Mutations in a nanobody designed against a phage tail protein

The target was a phage tail protein from Enterobacteriaceae.

Target sequence: MANLTFSNNIKLSDFTLSSKSPQYSNQSWTGALIQRSTGVQWYTFNFTLNFNQRDRQEVLAFIAEYSQGKLFTIPLGHLSTYKGKQTGAVSVKNDVKRGVYKFTTASAQQLEVGTMIQFGNHKKIYQIVANTGTEVSIFPALQANIQANETVFYNGLVIEARLDVDNDFQMPVTNLVAITFKCTEVVR

Starting nanobody, numbered sequentially along the chain: DVQLVESGGGLVQPGGSLRLSCAYSGSIFYAFNVDWYRQAPGKERELVAGITTGTYGGADSTNYADSVKGRFTISRDSAKNTVYLQMNSLKPEDTAVYYCNALVWSGDRRRYYWGQGTQVTVSS

In silico complex, binder last:
Amino acid sequence: MANLTFSNNIKLSDFTLSSKSPQYSNQSWTGALIQRSTGVQWYTFNFTLNFNQRDRQEVLAFIAEYSQGKLFTIPLGHLSTYKGKQTGAVSVKNDVKRGVYKFTTASAQQLEVGTMIQFGNHKKIYQIVANTGTEVSIFPALQANIQANETVFYNGLVIEARLDVDNDFQMPVTNLVAITFKCTEVVR
Amino acid sequence: DVQLVESGGGLVQPGGSLRLSCAYSGSIFYAFNVDWYRQAPGKERELVAGITTGTYGGADSTNYADSVKGRFTISRDSAKNTVYLQMNSLKPEDTAVYYCNALVWSGDRRRYYWGQGTQVTVSS
Repeated sequence: MANLTFSNNIKLSDFTLSSKSPQYSNQSWTGALIQRSTGVQWYTFNFTLNFNQRDRQEVLAFIAEYSQGKLFTIPLGHLSTYKGKQTGAVSVKNDVKRGVYKFTTASAQQLEVGTMIQFGNHKKIYQIVANTGTEVSIFPALQANIQANETVFYNGLVIEARLDVDNDFQMPVTNLVAITFKCTEVVR
Repeated sequence: DVQLVESGGGLVQPGGSLRLSCAYSGSIFYAFNVDWYRQAPGKERELVAGITTGTYGGADSTNYADSVKGRFTISRDSAKNTVYLQMNSLKPEDTAVYYCNALVWSGDRRRYYWGQGTQVTVSS
């Protein structure tokens, strides 16, 4: 698993993040549409590499290395900048098993609903959907066990992902090149 | 591992200025955020200023406690792995031990690191 970096000749821009949460949908005998959550959620994102054609080899090497589903991790950057009221560390009070959708914090905290968070032991990004000050509900449910004293990151988030299989990697003939890559968060 | 070292504290008269430095070193892949906190005797530690590293063409983002807005300026020199706190128009109420705190990605881990602190004393 590799932290993704580019030289100064390759500028990364146009980082966009989308949440995917598919639902089951069925048609009843009467034709009514019935929808319910699958409980599964992941993020997708795009980013654009901007470079001069003379520097294309670094981008070609990136495509060659990662086009076969190799995982990478990158910072979410300003998309995960925390602007809320919480300051200081947040940690988990008790062990919590995979599949549970809430946890207790070791101390009172002020994290807002809608805040993206991560735990220290895995890179899945969760969103806070409720908070009592010590009990935090998340979506999706935990995808790994967490333990007492596990750090809860609400800033400095990263995303672990792979390139989507339907990317078009054709190199244009222009001197200034911009190529957009589609990526999907790893779900375990 | 990662180390944070504060410097630049000292004794200064009211109205004076100091520049604190927080140098971080070690195996650092990425520094997400560096904050300055302060703690006066008998008081709780409080956030003074923070700087979040800009990425993907974005500029660094700064924030300040209301008590220091307009007087303190936080800045970063990424080439030196150093964050500065320029403190102007200092008041006796600014007397405290100042700590830097960084959220750093080192190896496969993100961790908060604290410095040992530097004393700032404002008195005539």

All structures and effects on binding described here were computed, and none has been tested by experiment.

Trial 1. F32Y/G57P was strongly disfavored by the calculation relative to the starting design, which remained the baseline. In the binder's CDR1 loop, Phe32 had rested against the target's Pro75, Gly156 and Val158, while Gly57 in CDR2 only grazed the target's Leu12. The mutant could not be docked reliably. Tyrosine adds a hydroxyl that is costly to bury, and proline restricts the backbone, so either might have been responsible.

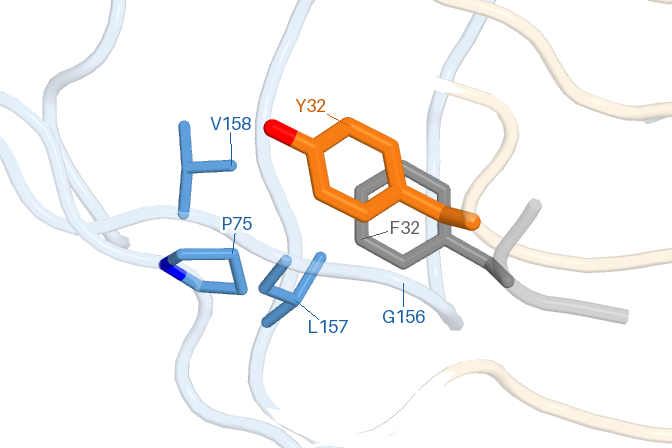
F32Y is shown near the target's Pro75, Gly156 and Val158, with the old side chain gray, the new one orange and target residues blue. Each close-up shows one of several predicted models, with close polar atoms joined by dashes; the text goes by what most predictions agree on, which may be fewer bonds.

Trial 2. F32Y/G57A also came out far behind in the prediction and was dropped. Alanine is a gentler replacement for Gly57 than proline, yet the model again found no dependable arrangement of the two proteins. Suspicion fell on the shared Tyr32, although binder position 57 might instead have needed a backbone shape that only glycine adopts easily.

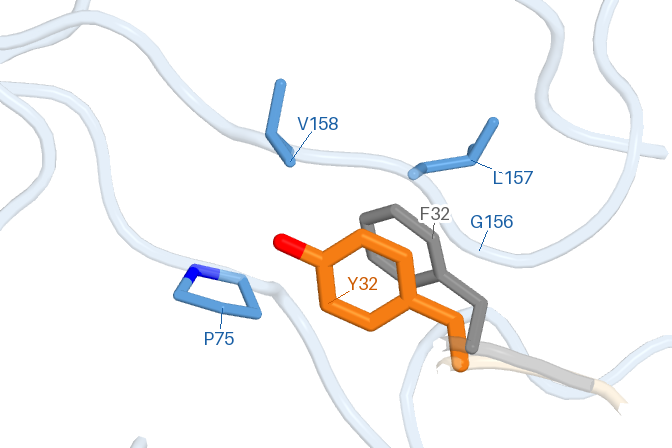
F32Y is shown beside the target's Pro75, Gly156, Leu157 and Val158.

Trial 3. T52A/Y112R made the binder much less likely to bind, by the model, and was not kept. Thr52 in CDR2 had touched the target's Thr81, and Tyr112 in CDR3 had lain against the target's Phe153. No convincing complex emerged. Replacing an aromatic ring with a flexible, charged side chain plausibly weakened the packing on Phe153, but the two mutations were not separated.

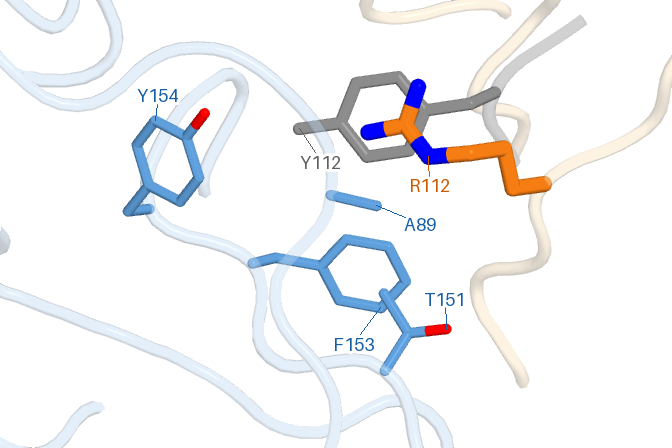
Y112R is shown near the target's Thr151, Phe153 and Tyr154.

Trial 4. With Y30L/R110T, predicted binding was greatly reduced, and the baseline stood. Tyr30 in CDR1 had leaned on the target's Pro75. Arg110 in CDR3 had hydrogen-bonded to the target's Gln118 and Gly156 backbone while lying along Phe153 and Val158. The mutant's placement was too uncertain to read. Threonine may have been too short to reach those polar partners, and leucine lacked the flat ring that often suits a proline.

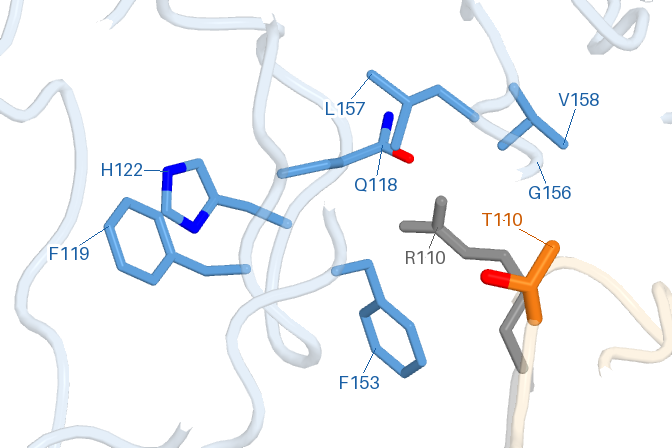
R110T is shown among the target's Gln118, Phe153, Gly156 and Val158.

Trial 5. T52G/G58E, both in CDR2, was predicted to be helpful and became the baseline. Gly52 gave up the contact with the target's Thr81, while Glu58 reached the target's His78 from a position that had made no lasting contact. Elsewhere, the backbone of binder Gly107 gained a hydrogen bond to target Asn3, and binder Ser61 lost one to target Lys83. Glutamate can pair well with histidine, though only packing was seen here, and glycine may have let the loop settle differently.

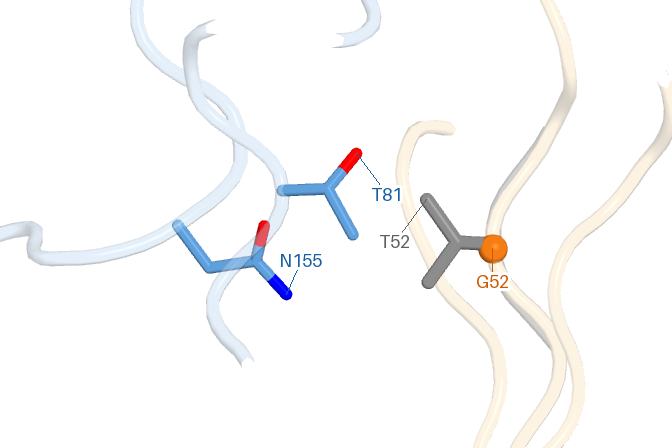
T52G is shown near the target's Thr81 and Asn155.

Trial 6. T55Q/Y56F came out behind the new baseline in the prediction and was discarded. Tyr56 had nestled against the target's Leu12, Phe15, Pro75 and Gly77 and hydrogen-bonded to the Pro75 backbone. Phe56 lacked that bond and touched only the target's Leu12 and Ile74. Gln55, replacing a threonine that scarcely met the target, bonded to the backbone of Pro75 and Gly77. These new bonds apparently did not make up for the loss, suggesting that the tyrosine hydroxyl helped seat the ring.

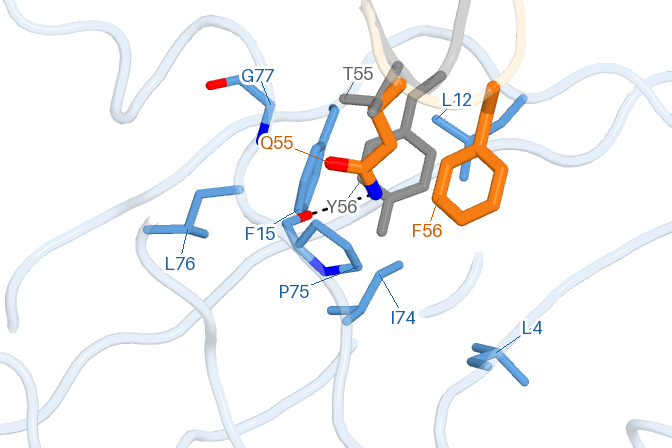
T55Q and Y56F are shown near the target's Leu12, Phe15, Pro75 and Gly77, with the old binder overlaid on the new pose.

Trial 7. The calculation strongly disfavored Y56E/D108T, and neither mutation was retained. Asp108 in CDR3 had only brushed the target's Lys123, whereas Tyr56 had occupied the largely nonpolar patch around the target's Leu12 and Phe15. With no trustworthy complex to inspect, the likelier explanation was that glutamate removed the ring and brought a charge to a surface poorly suited to it.

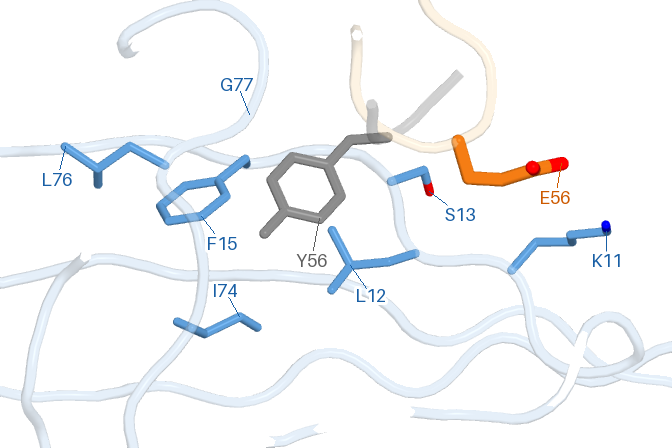
Y56E is shown beside the target's Leu12, Phe15, Ile74 and Gly77.

Trial 8. A31L/N33L, both in CDR1, improved predicted binding and was carried forward as the baseline. Leu33 packed against the target's Asn155, which the binder's Asn33 had hardly reached. Leucine is similar in size to asparagine but needs no hydrogen-bond partner, so it may have fitted that space more comfortably. Leu31, like the alanine before it, made no persistent contact with the target, so any contribution from it was probably indirect.

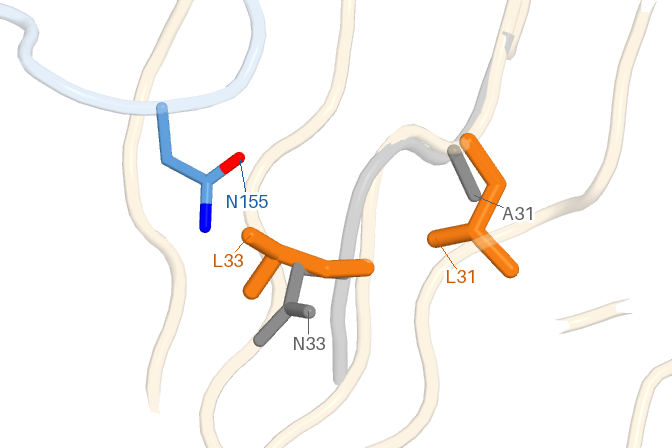
A31L and N33L are shown with the target's Asn155.

Trial 9. F32Y/R110F was predicted to be very harmful and was set aside. In the baseline, Phe32 sat against the target's Gly156 and Val158, and Arg110 still bonded to the target's Gln118 and Gly156 backbone. The model could not place the mutant with confidence. A phenylalanine at 110 might pack on the target's Phe153, but its side chain cannot form those hydrogen bonds. The recurring Tyr32 was an equally plausible cause.

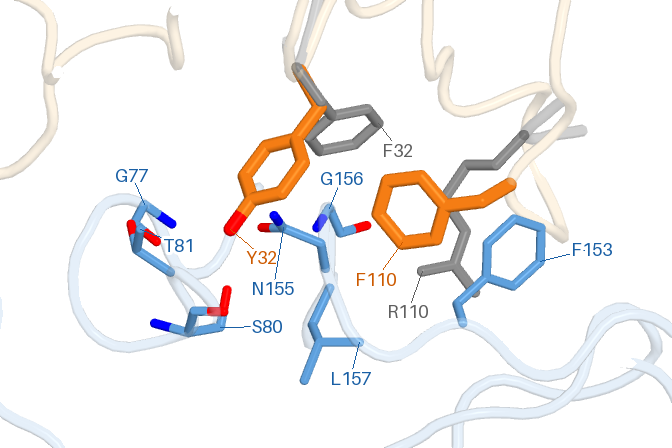
F32Y and R110F are shown near the target's Phe153, Asn155 and Gly156, with the variant overlaid on the earlier design's pose.

Trial 10. F29H/Y112M left the binder less likely to bind, by the model, so the baseline was unchanged. His29 in CDR1 preserved the packing of Phe29 on the target's Asn3 and Thr5 and added a hydrogen bond to the Asn3 backbone. Met112, however, lost hold of the target's Phe153. Other contacts shifted both ways: binder Trp105 gained a bond to target Asn3 but left Ile74 and Pro75, and framework Tyr37 lost its bond to the target's Gly88 backbone. The missing ring at 112 was a reasonable suspect.

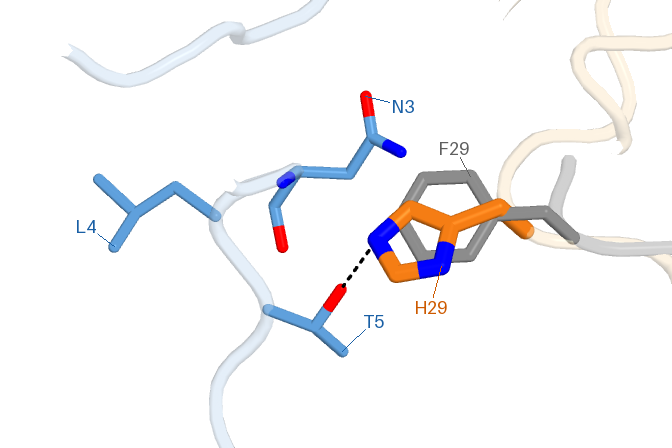
F29H is shown beside the target's Asn3, Leu4 and Thr5.

Trial 11. Predicted binding was sharply reduced by F32H/L103T, which was rejected. Phe32 had covered the target's Gly156 and Val158, and Leu103 in CDR3 had pressed against the target's Phe153. Both replacements were smaller and more polar, and no reliable binding geometry was found. The pair probably stripped hydrophobic packing from this stretch of the target, though the share of each was unknown.

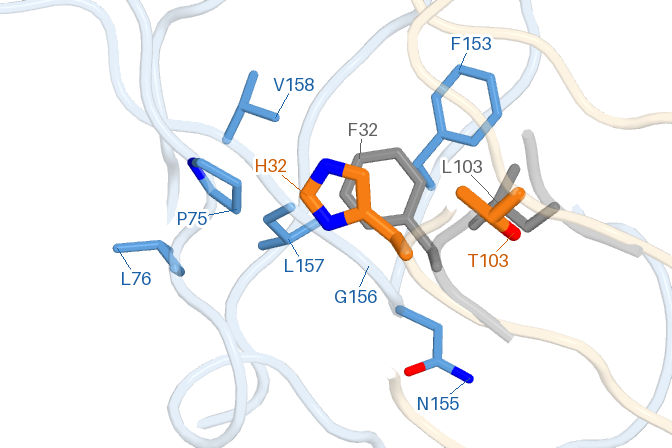
F32H and L103T are shown near the target's Pro75, Phe153, Gly156 and Val158.

Trial 12. F32W/Y112F fell far behind in the prediction and was not adopted. Trp32 kept the contacts with the target's Gly156 and Val158 and added a hydrogen bond to its Ser80. Binder Thr55 also gained a bond to the target's Gly77 backbone, and binder Leu103 reached target Asn155. Phe112 no longer stayed against the target's Phe153, hinting that an aromatic ring alone was insufficient there. The contacts did not explain so large a drop.

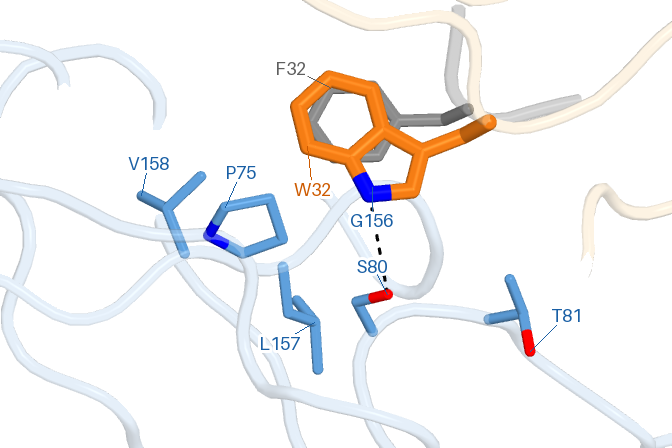
F32W is shown among the target's Pro75, Ser80, Gly156 and Val158.

Trial 13. F32Y/W105R was heavily disfavored by the calculation and went no further. Trp105 in CDR3 had spread across the target's Asn3, Thr73, Ile74, Pro75 and Val158, next to where Phe32 packed. The mutant had no well-defined position on the target. Arginine would be a poor substitute for a broad ring on this mostly nonpolar surface, but Tyr32 had accompanied a large predicted loss every time it appeared, so arginine could not be singled out.

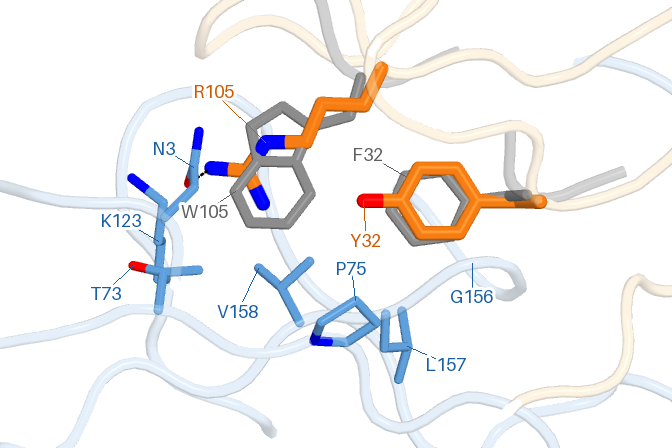
F32Y and W105R are shown near the target's Asn3, Thr73, Pro75 and Val158.

Trial 14. T55S/Y112V was predicted to be harmful, and the baseline was kept. Ser55 skimmed the target's Gly77 and His78 just as Thr55 had. Val112 failed to maintain the packing of Tyr112 on the target's Phe153. With little else changing, this was the clearest suggestion that the tyrosine mattered, and it agreed with the loss of the same contact by methionine and phenylalanine.

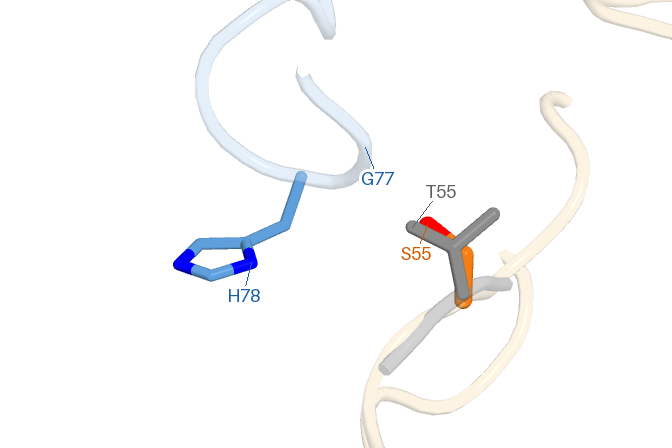
T55S is shown beside the target's Gly77 and His78.

Trial 15. By the model, F32T/R110S was far less likely to bind, and it was abandoned. The mutations removed the ring that lay on the target's Gly156 and Val158 and the long side chain that reached its Gln118. No credible complex was obtained. Threonine probably covered too little surface at binder position 32, while serine at 110, like threonine earlier, could form hydrogen bonds but may have lacked the reach.

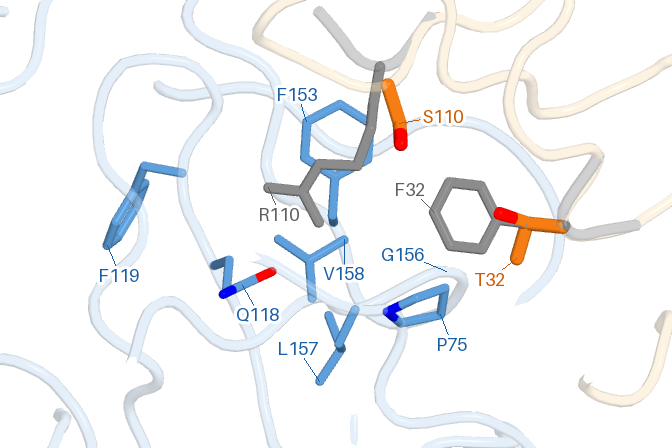
F32T and R110S are shown near the target's Pro75, Gln118, Phe153 and Gly156, with the variant overlaid on the earlier design's pose.

Trial 16. F29L/R110Q came out ahead in the prediction and became the baseline. Leu29 packed on the target's Asn3 and Thr5 as Phe29 had. Gln110 let go of the target's Val158 but kept the packing on Phe153 and the hydrogen bonds to Gln118 and the Gly156 backbone, suggesting that reach and hydrogen bonding mattered more than positive charge. Binder Tyr30 gained a bond to the target's Leu4 backbone, and binder Leu103 met target Asn155. Binder Trp105 traded packing on target Ile74 and Pro75 for a bond to Asn3. Neither mutation could be credited alone.

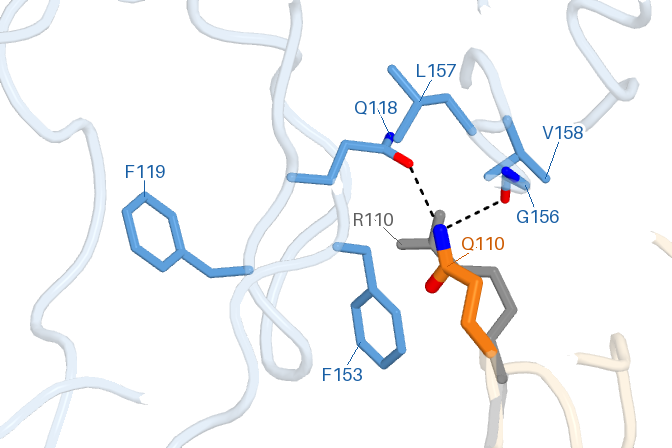
R110Q is shown among the target's Gln118, Phe153, Gly156 and Val158.

The best design overall carried F29L/A31L/N33L/T52G/G58E/R110Q. It came out far ahead of the starting nanobody in the prediction, with a confidently modeled interface.

Final nanobody: DVQLVESGGGLVQPGGSLRLSCAYSGSILYLFLVDWYRQAPGKERELVAGIGTGTYGEADSTNYADSVKGRFTISRDSAKNTVYLQMNSLKPEDTAVYYCNALVWSGDRQRYYWGQGTQVTVSS

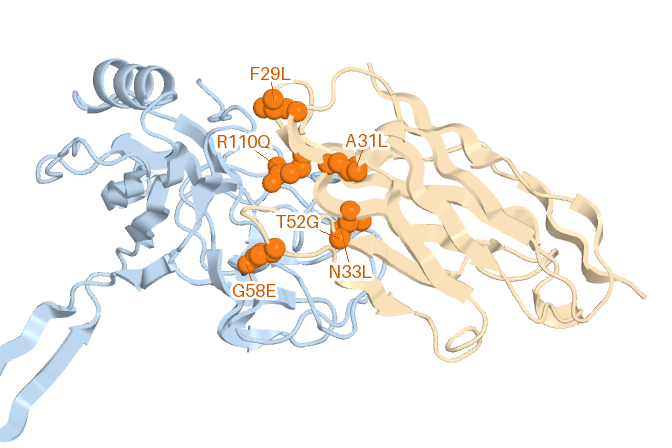
The final complex is shown with the target pale blue, the binder pale orange and the side chains that differ from the start as orange spheres.

Because mutations always came in pairs, what this target wants from a binder has to be inferred. The predictions favor aromatic side chains around the target's Pro75: binder Tyr30 and Phe32 on the proline itself, Trp105 over nearby Thr73 and Val158, and Tyr56 against Leu12 and Phe15, with a hydrogen bond to the Pro75 backbone. At the target's Phe153 and Asn155, they favor the binder's Tyr112 and leucines at 103 and 33. Binder position 110 appears to need a polar side chain long enough to join the target's Gln118 and Gly156 backbone, as glutamine and arginine both did.

Around this core, the predictions favor binder Leu29 on the target's Asn3 and Thr5, and binder Glu58, introduced with Gly52, on the target's His78. Framework residues Tyr37 and Leu47 meet the target's Gly88 and Thr87.

The calculations argue against replacing the binder's Phe32, Tyr56 or Tyr112, even with another aromatic residue, against short or nonpolar side chains at 110, and against putting charges on the nonpolar patches. An added hydrogen bond is not enough reason to keep a mutation, since several variants gained one while losing packing elsewhere and were predicted to bind less well.